# Changing a nanobody at its interface with a 6-phosphogluconate dehydrogenase domain

The target is a 6-phosphogluconate dehydrogenase NADP-binding domain-containing protein from a Gammaproteobacteria bacterium.

Target sequence: MSTVAFIGLGIMGEPMARNLLKGGHIVRAFDVRTSAMEAISSKGAVLATSPANAAVDAEFIFTMLPSGKEVNQAVFGENGFAQSMTENSLFIDTSTILPADTDEISAKLAAKGLKMMDAPVGRLAQNAIEGTLLFMVGGLESDLENVRPLLNLLGDEIVHCGAVGMGAR

Starting nanobody binder, numbered sequentially along the chain: QVQLQESGGGLVQAGGSLRLSCAASGSISSAINVGWYRQAPGKQREFVAISDNRNALYAGSVKGRFTISRDNAKNTVYLQMNSLEPEDTAVYYCNVFYSTRAYWGQGTQVTVSA

Predicted complex (target, then binder):
């Protein structure tokens, strides 16, 4: 059982967060849309007031957001979760964003001694519901092994593509 | 182990106000979030309001009418409910979340008559 922050509860993110809940994990959920927050609350998520609030004492922090702009805002913006991360936190970005955006975010986190992986997803929303996504992962092998039990709740195929940013490429 | 005791519910006419209180047996200053949820007959429990030390969020149906607050010295969470509507009729539950565990109260009934 892990404490997981999940930022972004759209068509892909909500079913992913629900699958983590079904796996017996604590999910601290946040989305800027109140309706998305209401929907996941009925499934047992512990709602958060901001990305920073969601990430307090979280072992893993997932994002599933529409673009690098939204990911950057969730990480570094006002009430962004970088301020709540520690050396024991792992940020996993499952969004599909430009590789240059991933590189920038990764560099800024590394400058603060903070870790991330990129894990963009393949397949469709039905696969997010079923827990049969494809993950293309960029990051350290040891970090992948730590998060693998969670990724296995979300997908059925994990491809380790290399260092951080290589999943986005 | 933290115990939560809600009070302040009851019957009120539409347009009226109530203030719910939730007394905690332990410190709430270390809580990550405090909150109020509600469950109407035949419906799933829904979020009403949550807050941390800096921000509060409200369900769309109550925004502008309800205010969550707390008094850390008294270990008490409040919900001020104004301009009540019959649709606000529900059992209201207090919630306090610490790092790895959520604590819930037994609930207090709020009934809003037309």
């Amino acid at each position: 059982m892990s404490t997981v922050a999940f930022i972004g509860l759209g068509i892909m993110g909500e079913p992913m967060a629900r699958n983590l809940l079904k796996g017996g994990h604590i999910v601290r959920a946040f989305d800027v849309r109140t309706s998305a927050m209401e929907a996941i609350s009925s499934k047992g998520a512990v709602l958060a007031t901001s990305p920073a609030n969601a990430a307090v004492d979280a072992e893993f922090i997932f994002t599933m957001l529409p673009s690098g702009k939204e990911v950057n805002q969730a990480v570094f913006g006002e009430n962004g979760f970088a301020q709540s991360m520690t050396e024991n936190s792992l940020f996993i970005d499952t969004s599909t964003i430009l590789p240059a955006d991933t590189d920038e975010i990764s560099a800024k986190l590394a400058a603060k001694g903070l870790k991330m992986m990129d894990a963009p997803v393949g397949r469709l929303a039905q696969n997010a519901i079923e827990g049969t996504l494809l993950f293309m992962v960029g990051g350290l092998e040891s970090d992948l092994e730590n998060v693998r039990p969670l990724l296995n709740l979300l997908g059925d195929e994990i491809v380790h593509c290399g260092a951080v940013g290589m999943g986005a490429r | 182990q933290v115990q939560l005791q809600e009070s302040g519910g009851g019957l009120v006419q539409a347009g009226g106000s109530l203030r719910l209180s939730c007394a905690a047996s332990g410190s709430i200053s270390s809580a990550i979030n405090v909150g109020w949820y509600r469950q109407a007959p035949g419906k799933q429990r829904e979020f009403v309001a949550i807050s941390d030390n800096r921000n509060a969020l409200y369900a769309g149906s109550v925004k502008g009418r309800f205010t969550i607050s707390r008094d850390n010295a008294k270990n008490t969470v409040y919900l001020q409910m104004n301009s009540l509507e019959p649709e606000d009729t529900a059992v209201y539950y207090c919630n306090v979340f610490y790092s790895t565990r959520a604590y819930w109260g037994q609930g207090t009934q709020v009934t809003v008559s037309a």

Nothing here is measured; every structure and outcome is a computed prediction.

## p.Asn55Leu

Does p.Asn55Leu leave predicted binding better or worse than in the template, the best design so far?

Result: Better. In the binder's CDR2, Asn55 only grazes target Thr49 and Asn79, whereas leucine rests against Thr49. A nonpolar side chain probably suits that loop residue's methyl group. This variant becomes the template.

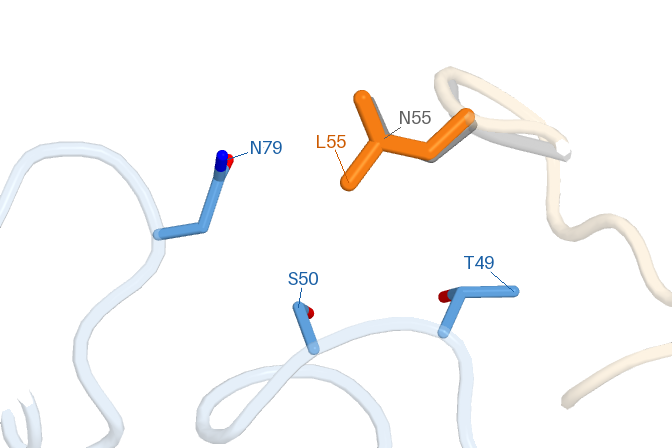
The p.Asn55Leu change near target Thr49, Ser50 and Asn79, with the old side chain gray, the new orange and target residues blue. Only one of the repeated predictions is pictured each time, with dashes for its possible hydrogen bonds; the discussion ignores those that don't recur across predictions.

## p.Asn33Asp

Is p.Asn33Asp likely to reinforce the interaction?

Result: No, it likely undermines it severely. The binder's Asn33, in CDR1, hydrogen-bonds to the target's Leu47 backbone and helical Asn53. With aspartate, no reliable pose emerges. It has a similar shape but is charged and cannot donate hydrogen bonds, either of which may matter. The template stays.

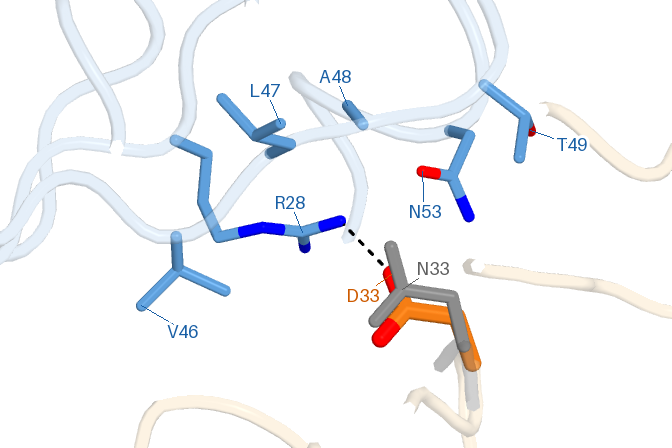
The p.Asn33Asp change near target Leu47 and Asn53.

## p.Ala102Gln

Does p.Ala102Gln hurt or help predicted binding?

Result: It helps. Ala102, in the binder's CDR3, hardly reaches target Val46, while the longer glutamine lies against it. That reach may outweigh the contacts lost between binder Gln44 and target Ser42, and between binder Phe97 and target Ile26. The change is carried forward.

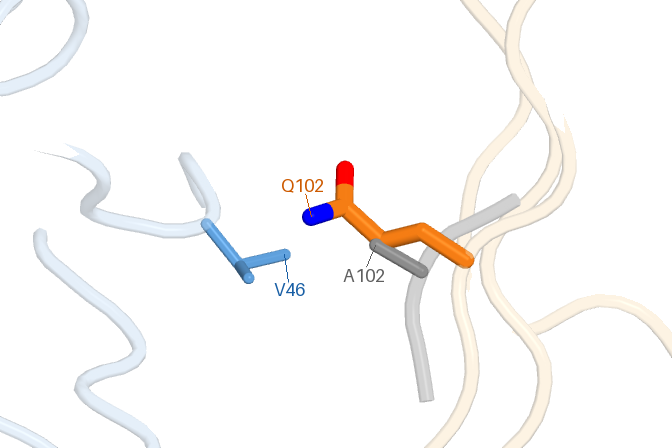
The p.Ala102Gln change beside target Val46.

## p.Leu57Met

How is the p.Leu57Met variant expected to bind compared with the template?

Result: About as tightly. The binder's CDR2 Leu57 leans on target Thr49. Flexible methionine keeps that contact and adds target Phe30 and Met37, while binder Phe97 regains target Ile26. The extra contacts bring no clear gain, so leucine stays.

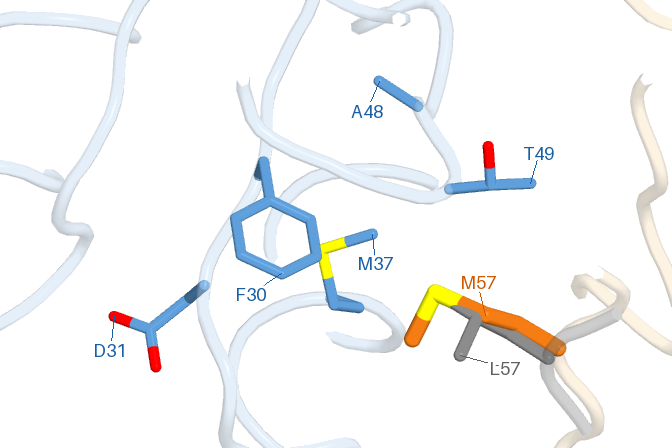
The p.Leu57Met change near target Phe30, Met37 and Thr49.

## p.Asn33Arg

Is predicted binding better or worse with p.Asn33Arg?

Result: Much worse. Arginine merely brushes target Leu47 and Asn53, where asparagine makes hydrogen bonds, and binder Gln102 loses its contact with target Val46. Arginine can donate hydrogen bonds but is probably too long to place them here. The template keeps Asn33.

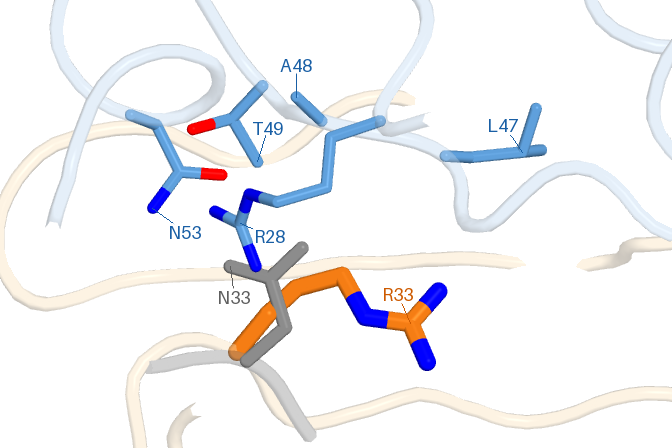
The p.Asn33Arg change near target Leu47 and Asn53.

## p.Phe97Glu

Is the interaction likely to be strengthened by p.Phe97Glu?

Result: Yes, it likely is. Phe97, in the binder's CDR3, lies against target Val46 and Arg28, a strand residue. Glutamate keeps the Val46 contact and forms a salt bridge with Arg28, suggesting that an opposite charge suits this arginine better than a ring does. Binder Leu55 also settles against target Thr49 in this model. This variant becomes the template.

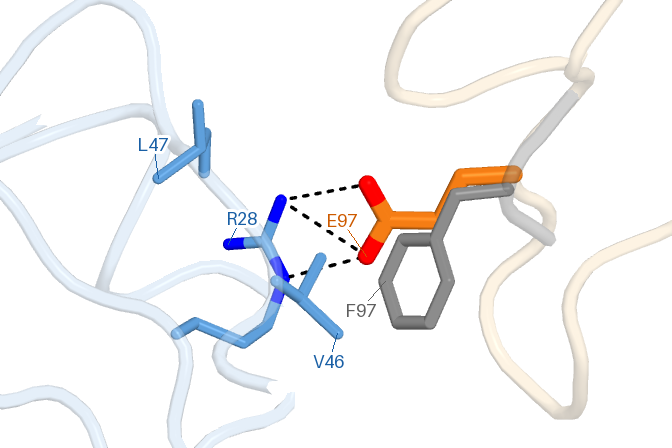
The p.Phe97Glu change near target Arg28 and Val46.

## p.Arg54Lys

Does p.Arg54Lys help or hurt modelled binding?

Result: Neither. At this CDR2 position of the binder, arginine and lysine both just skim target Asn79. The charge is conserved and there seems little contact to alter. Arg54 remains.

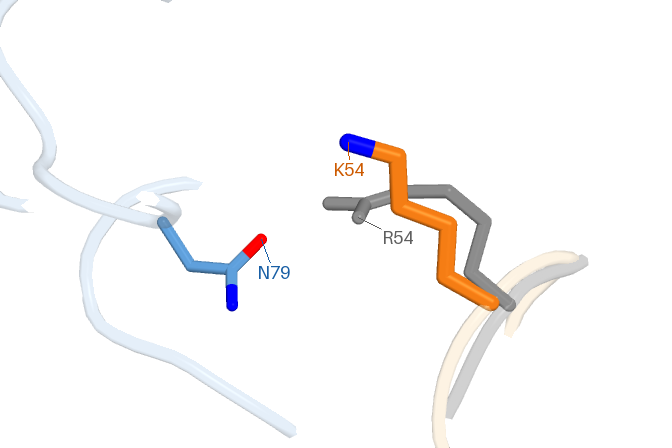
The p.Arg54Lys change beside target Asn79.

## p.Asn33Ile

How does the p.Asn33Ile variant's predicted binding compare with the template's?

Result: It is far weaker. Isoleucine sits against target Thr49 and Asn53, but its hydrocarbon side chain cannot reproduce asparagine's hydrogen bonds to target Leu47 and Asn53. Packing alone appears a poor substitute, and the change is dropped.

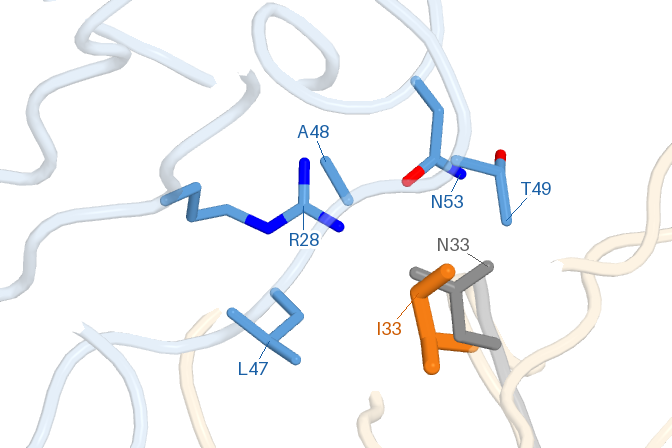
The p.Asn33Ile change near target Leu47, Thr49 and Asn53.

## p.Leu57Tyr

Does p.Leu57Tyr make predicted binding better or worse?

Result: Worse. Tyrosine hydrogen-bonds to the target backbone at Asp31, Val32 and Thr34 and lies against helical Thr34 and Met37. However, it gives up leucine's contact with target Thr49, and binder Leu55 loses Thr49 too. Since the tolerated methionine keeps its Thr49 contact, that contact may matter more than the new bonds. Leu57 stays.

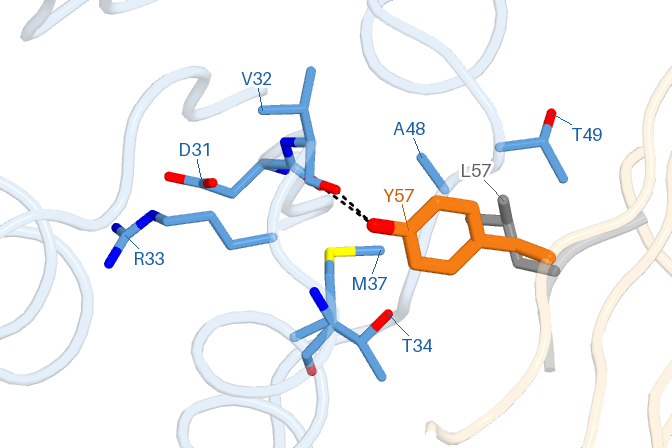
The p.Leu57Tyr change near target Asp31, Val32, Thr34, Met37 and Thr49.

## p.Asn33Glu

Is p.Asn33Glu likely to reinforce the interaction?

Result: No, it likely weakens it greatly. Asparagine's hydrogen bonds to target Leu47 and Asn53 give way to a complex that cannot be modelled with confidence. Together with aspartate, arginine and isoleucine, glutamate suggests that the site wants a short, neutral amide. The template stands.

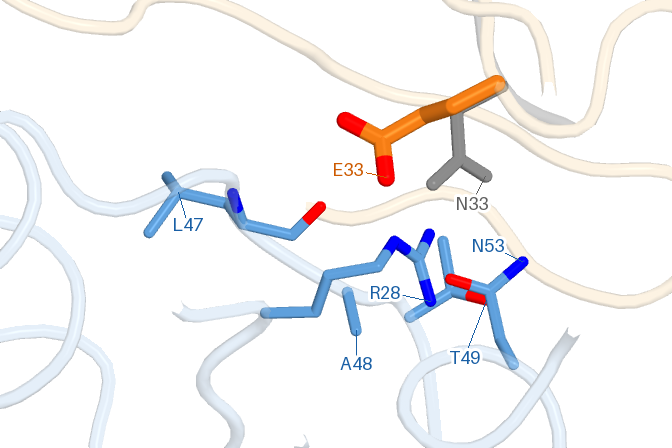
The p.Asn33Glu variant laid onto the template's pose, near target Leu47 and Asn53.

## p.Tyr58Phe

Does p.Tyr58Phe hurt or help predicted binding?

Result: Neither. With or without its hydroxyl, this ring in the binder's CDR2 makes only glancing contact with target Thr34, so the hydroxyl seems to contribute little. Tyr58 is kept.

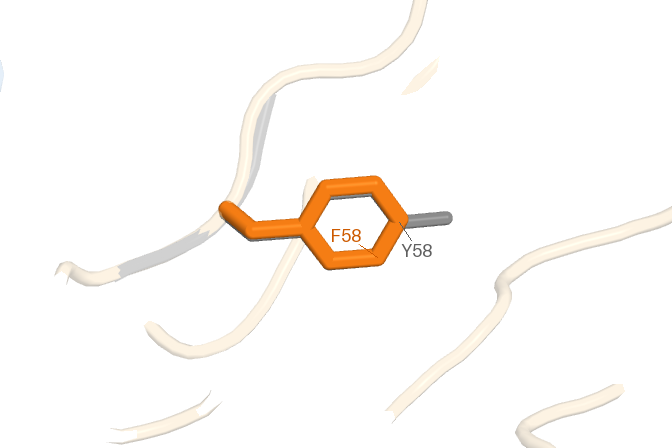
The p.Tyr58Phe change, with no target residue close enough to be drawn.

## p.Asp52Pro

How is the p.Asp52Pro variant expected to bind relative to the template?

Result: Far more weakly. The binder's Asp52, in CDR2, both hydrogen-bonds to target Thr49 and nestles against it. Proline has no polar side chain and constrains the backbone, but its pose is too uncertain to show which matters. The template is unchanged.

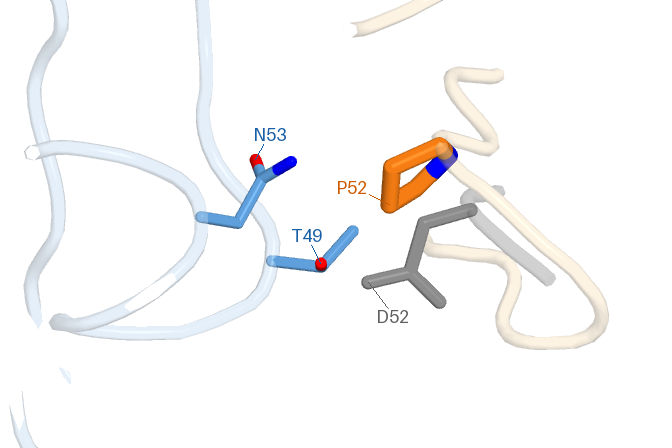
The p.Asp52Pro change near target Thr49 and Asn53.

## p.Asp52Tyr

Is modelled binding better or worse after p.Asp52Tyr?

Result: Much worse, with no dependable pose. Tyrosine offers a hydroxyl, but at the end of a large ring, probably out of place for aspartate's close hydrogen bond to target Thr49. The change is discarded.

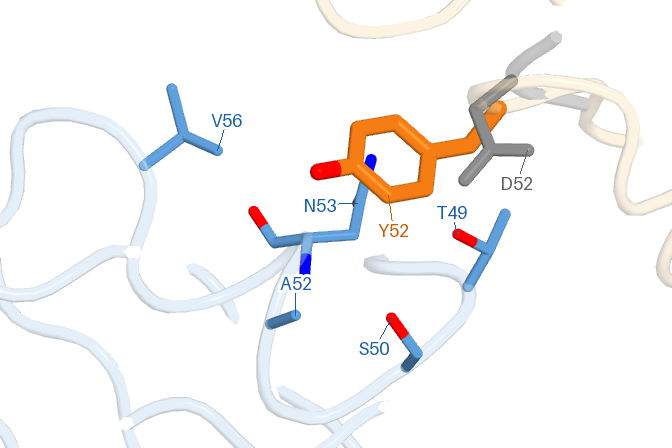
The p.Asp52Tyr variant laid onto the template's pose, near target Thr49, Ser50 and Asn53.

## p.Asp52Thr

Is the interaction likely to be reinforced by p.Asp52Thr?

Result: No, it is likely badly undermined. Threonine is small and polar, yet the binder's placement is again uncertain, so bulk alone cannot explain this position. The bond to target Thr49 may depend on aspartate's charge or geometry. Asp52 stays.

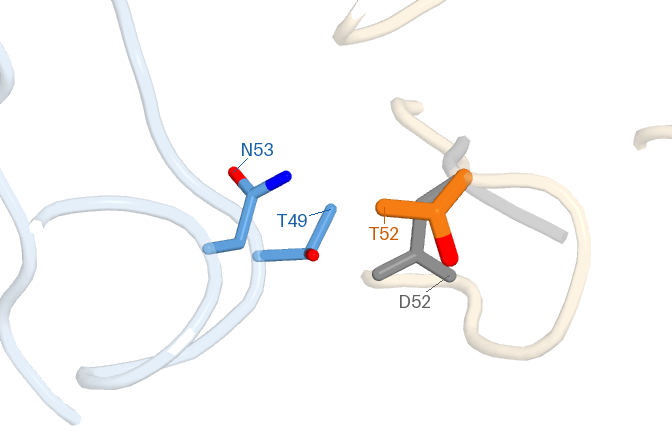
The p.Asp52Thr change near target Thr49 and Asn53.

## p.Ser99Lys

Does p.Ser99Lys help or hurt predicted binding?

Result: Neither. In the template, the binder's CDR3 Ser99 scarcely meets target Asp57, while lysine lies against that loop residue and forms a salt bridge. The contacts do not explain why this attractive pairing brings no gain. Ser99 remains.

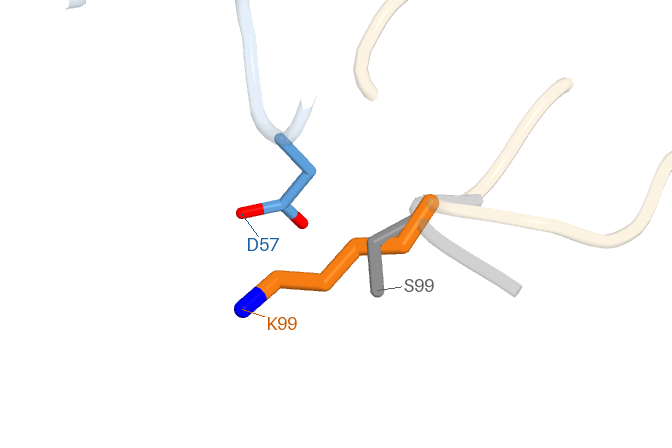
The p.Ser99Lys change beside target Asp57.

## p.Ile50Tyr

How does predicted binding of the p.Ile50Tyr variant compare with the template's?

Result: It is far weaker. The binder's CDR2 Ile50 fits against target Leu47, Ala48 and Thr49, whereas tyrosine yields no trustworthy pose. Its larger ring may crowd that stretch of loop. The template keeps isoleucine.

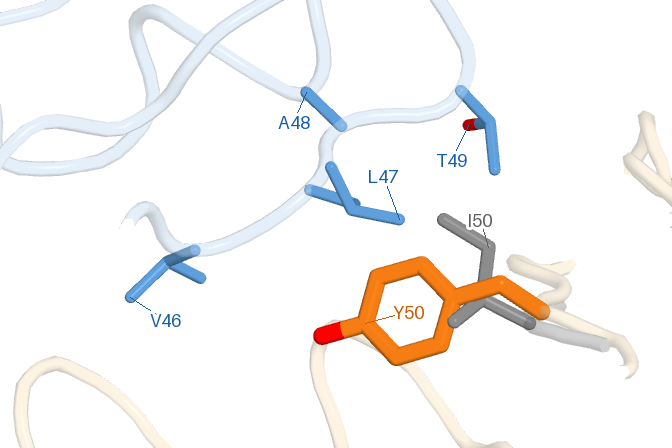
The p.Ile50Tyr change near target Leu47, Ala48 and Thr49.

## p.Asp52Met

Does p.Asp52Met leave predicted binding better or worse?

Result: Much worse, and no convincing pose is found. Methionine is flexible but largely nonpolar, a poor replacement for aspartate's hydrogen bond to target Thr49. Like proline, tyrosine and threonine, it lacks the carboxylate that this position seems to need. The template stays.

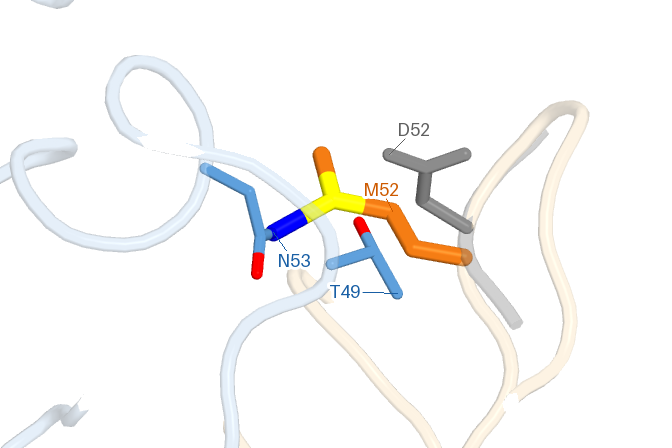
The p.Asp52Met change near target Thr49 and Asn53.

## What this target wants from a binder

The best design carries p.Asn55Leu, p.Ala102Gln and p.Phe97Glu. It is predicted to bind far better than the starting nanobody, and its interface is modelled with confidence.

Final sequence: QVQLQESGGGLVQAGGSLRLSCAASGSISSAINVGWYRQAPGKQREFVAISDNRLALYAGSVKGRFTISRDNAKNTVYLQMNSLEPEDTAVYYCNVEYSTRQYWGQGTQVTVSA

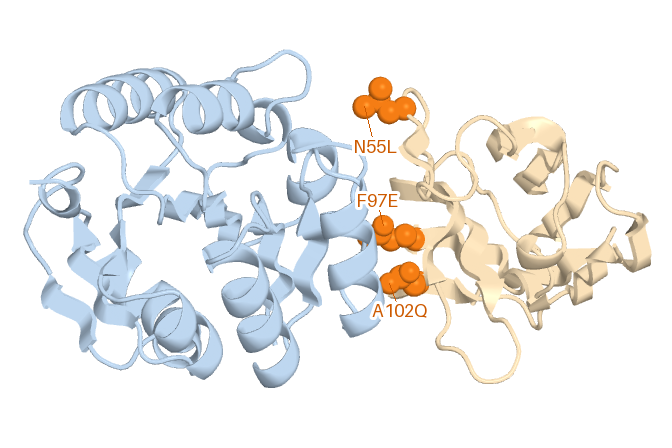
The final complex, with the target pale blue, the binder pale orange and side chains that differ from the start as orange spheres.

The predictions favor a binder centered on the target's Val46 to Thr49 loop. Binder Asn33 supplies a short amide for the target's Leu47 backbone and Asn53, and binder Asp52 a short carboxylate for target Thr49. Around them, the models prefer aliphatic side chains: binder Ile50 along the loop, and Leu55 and Leu57 against target Thr49, with methionine tolerated at 57.

In CDR3, they favor Glu97, an acid facing target Arg28, and glutamine over alanine at 102, although its contact with target Val46 is not prominent in the final model. Binder Ile32 also meets target Val56, framework Phe47 meets target Glu38 and Leu47, and the Gly60 backbone hydrogen-bonds to target Glu38, but these positions are untested.

The predictions argue against replacing binder Asn33 or Asp52, and against tyrosine at 50 or 57. The changes tried at binder positions 54, 58 and 99 make little difference, so even a new salt bridge does not guarantee better predicted binding.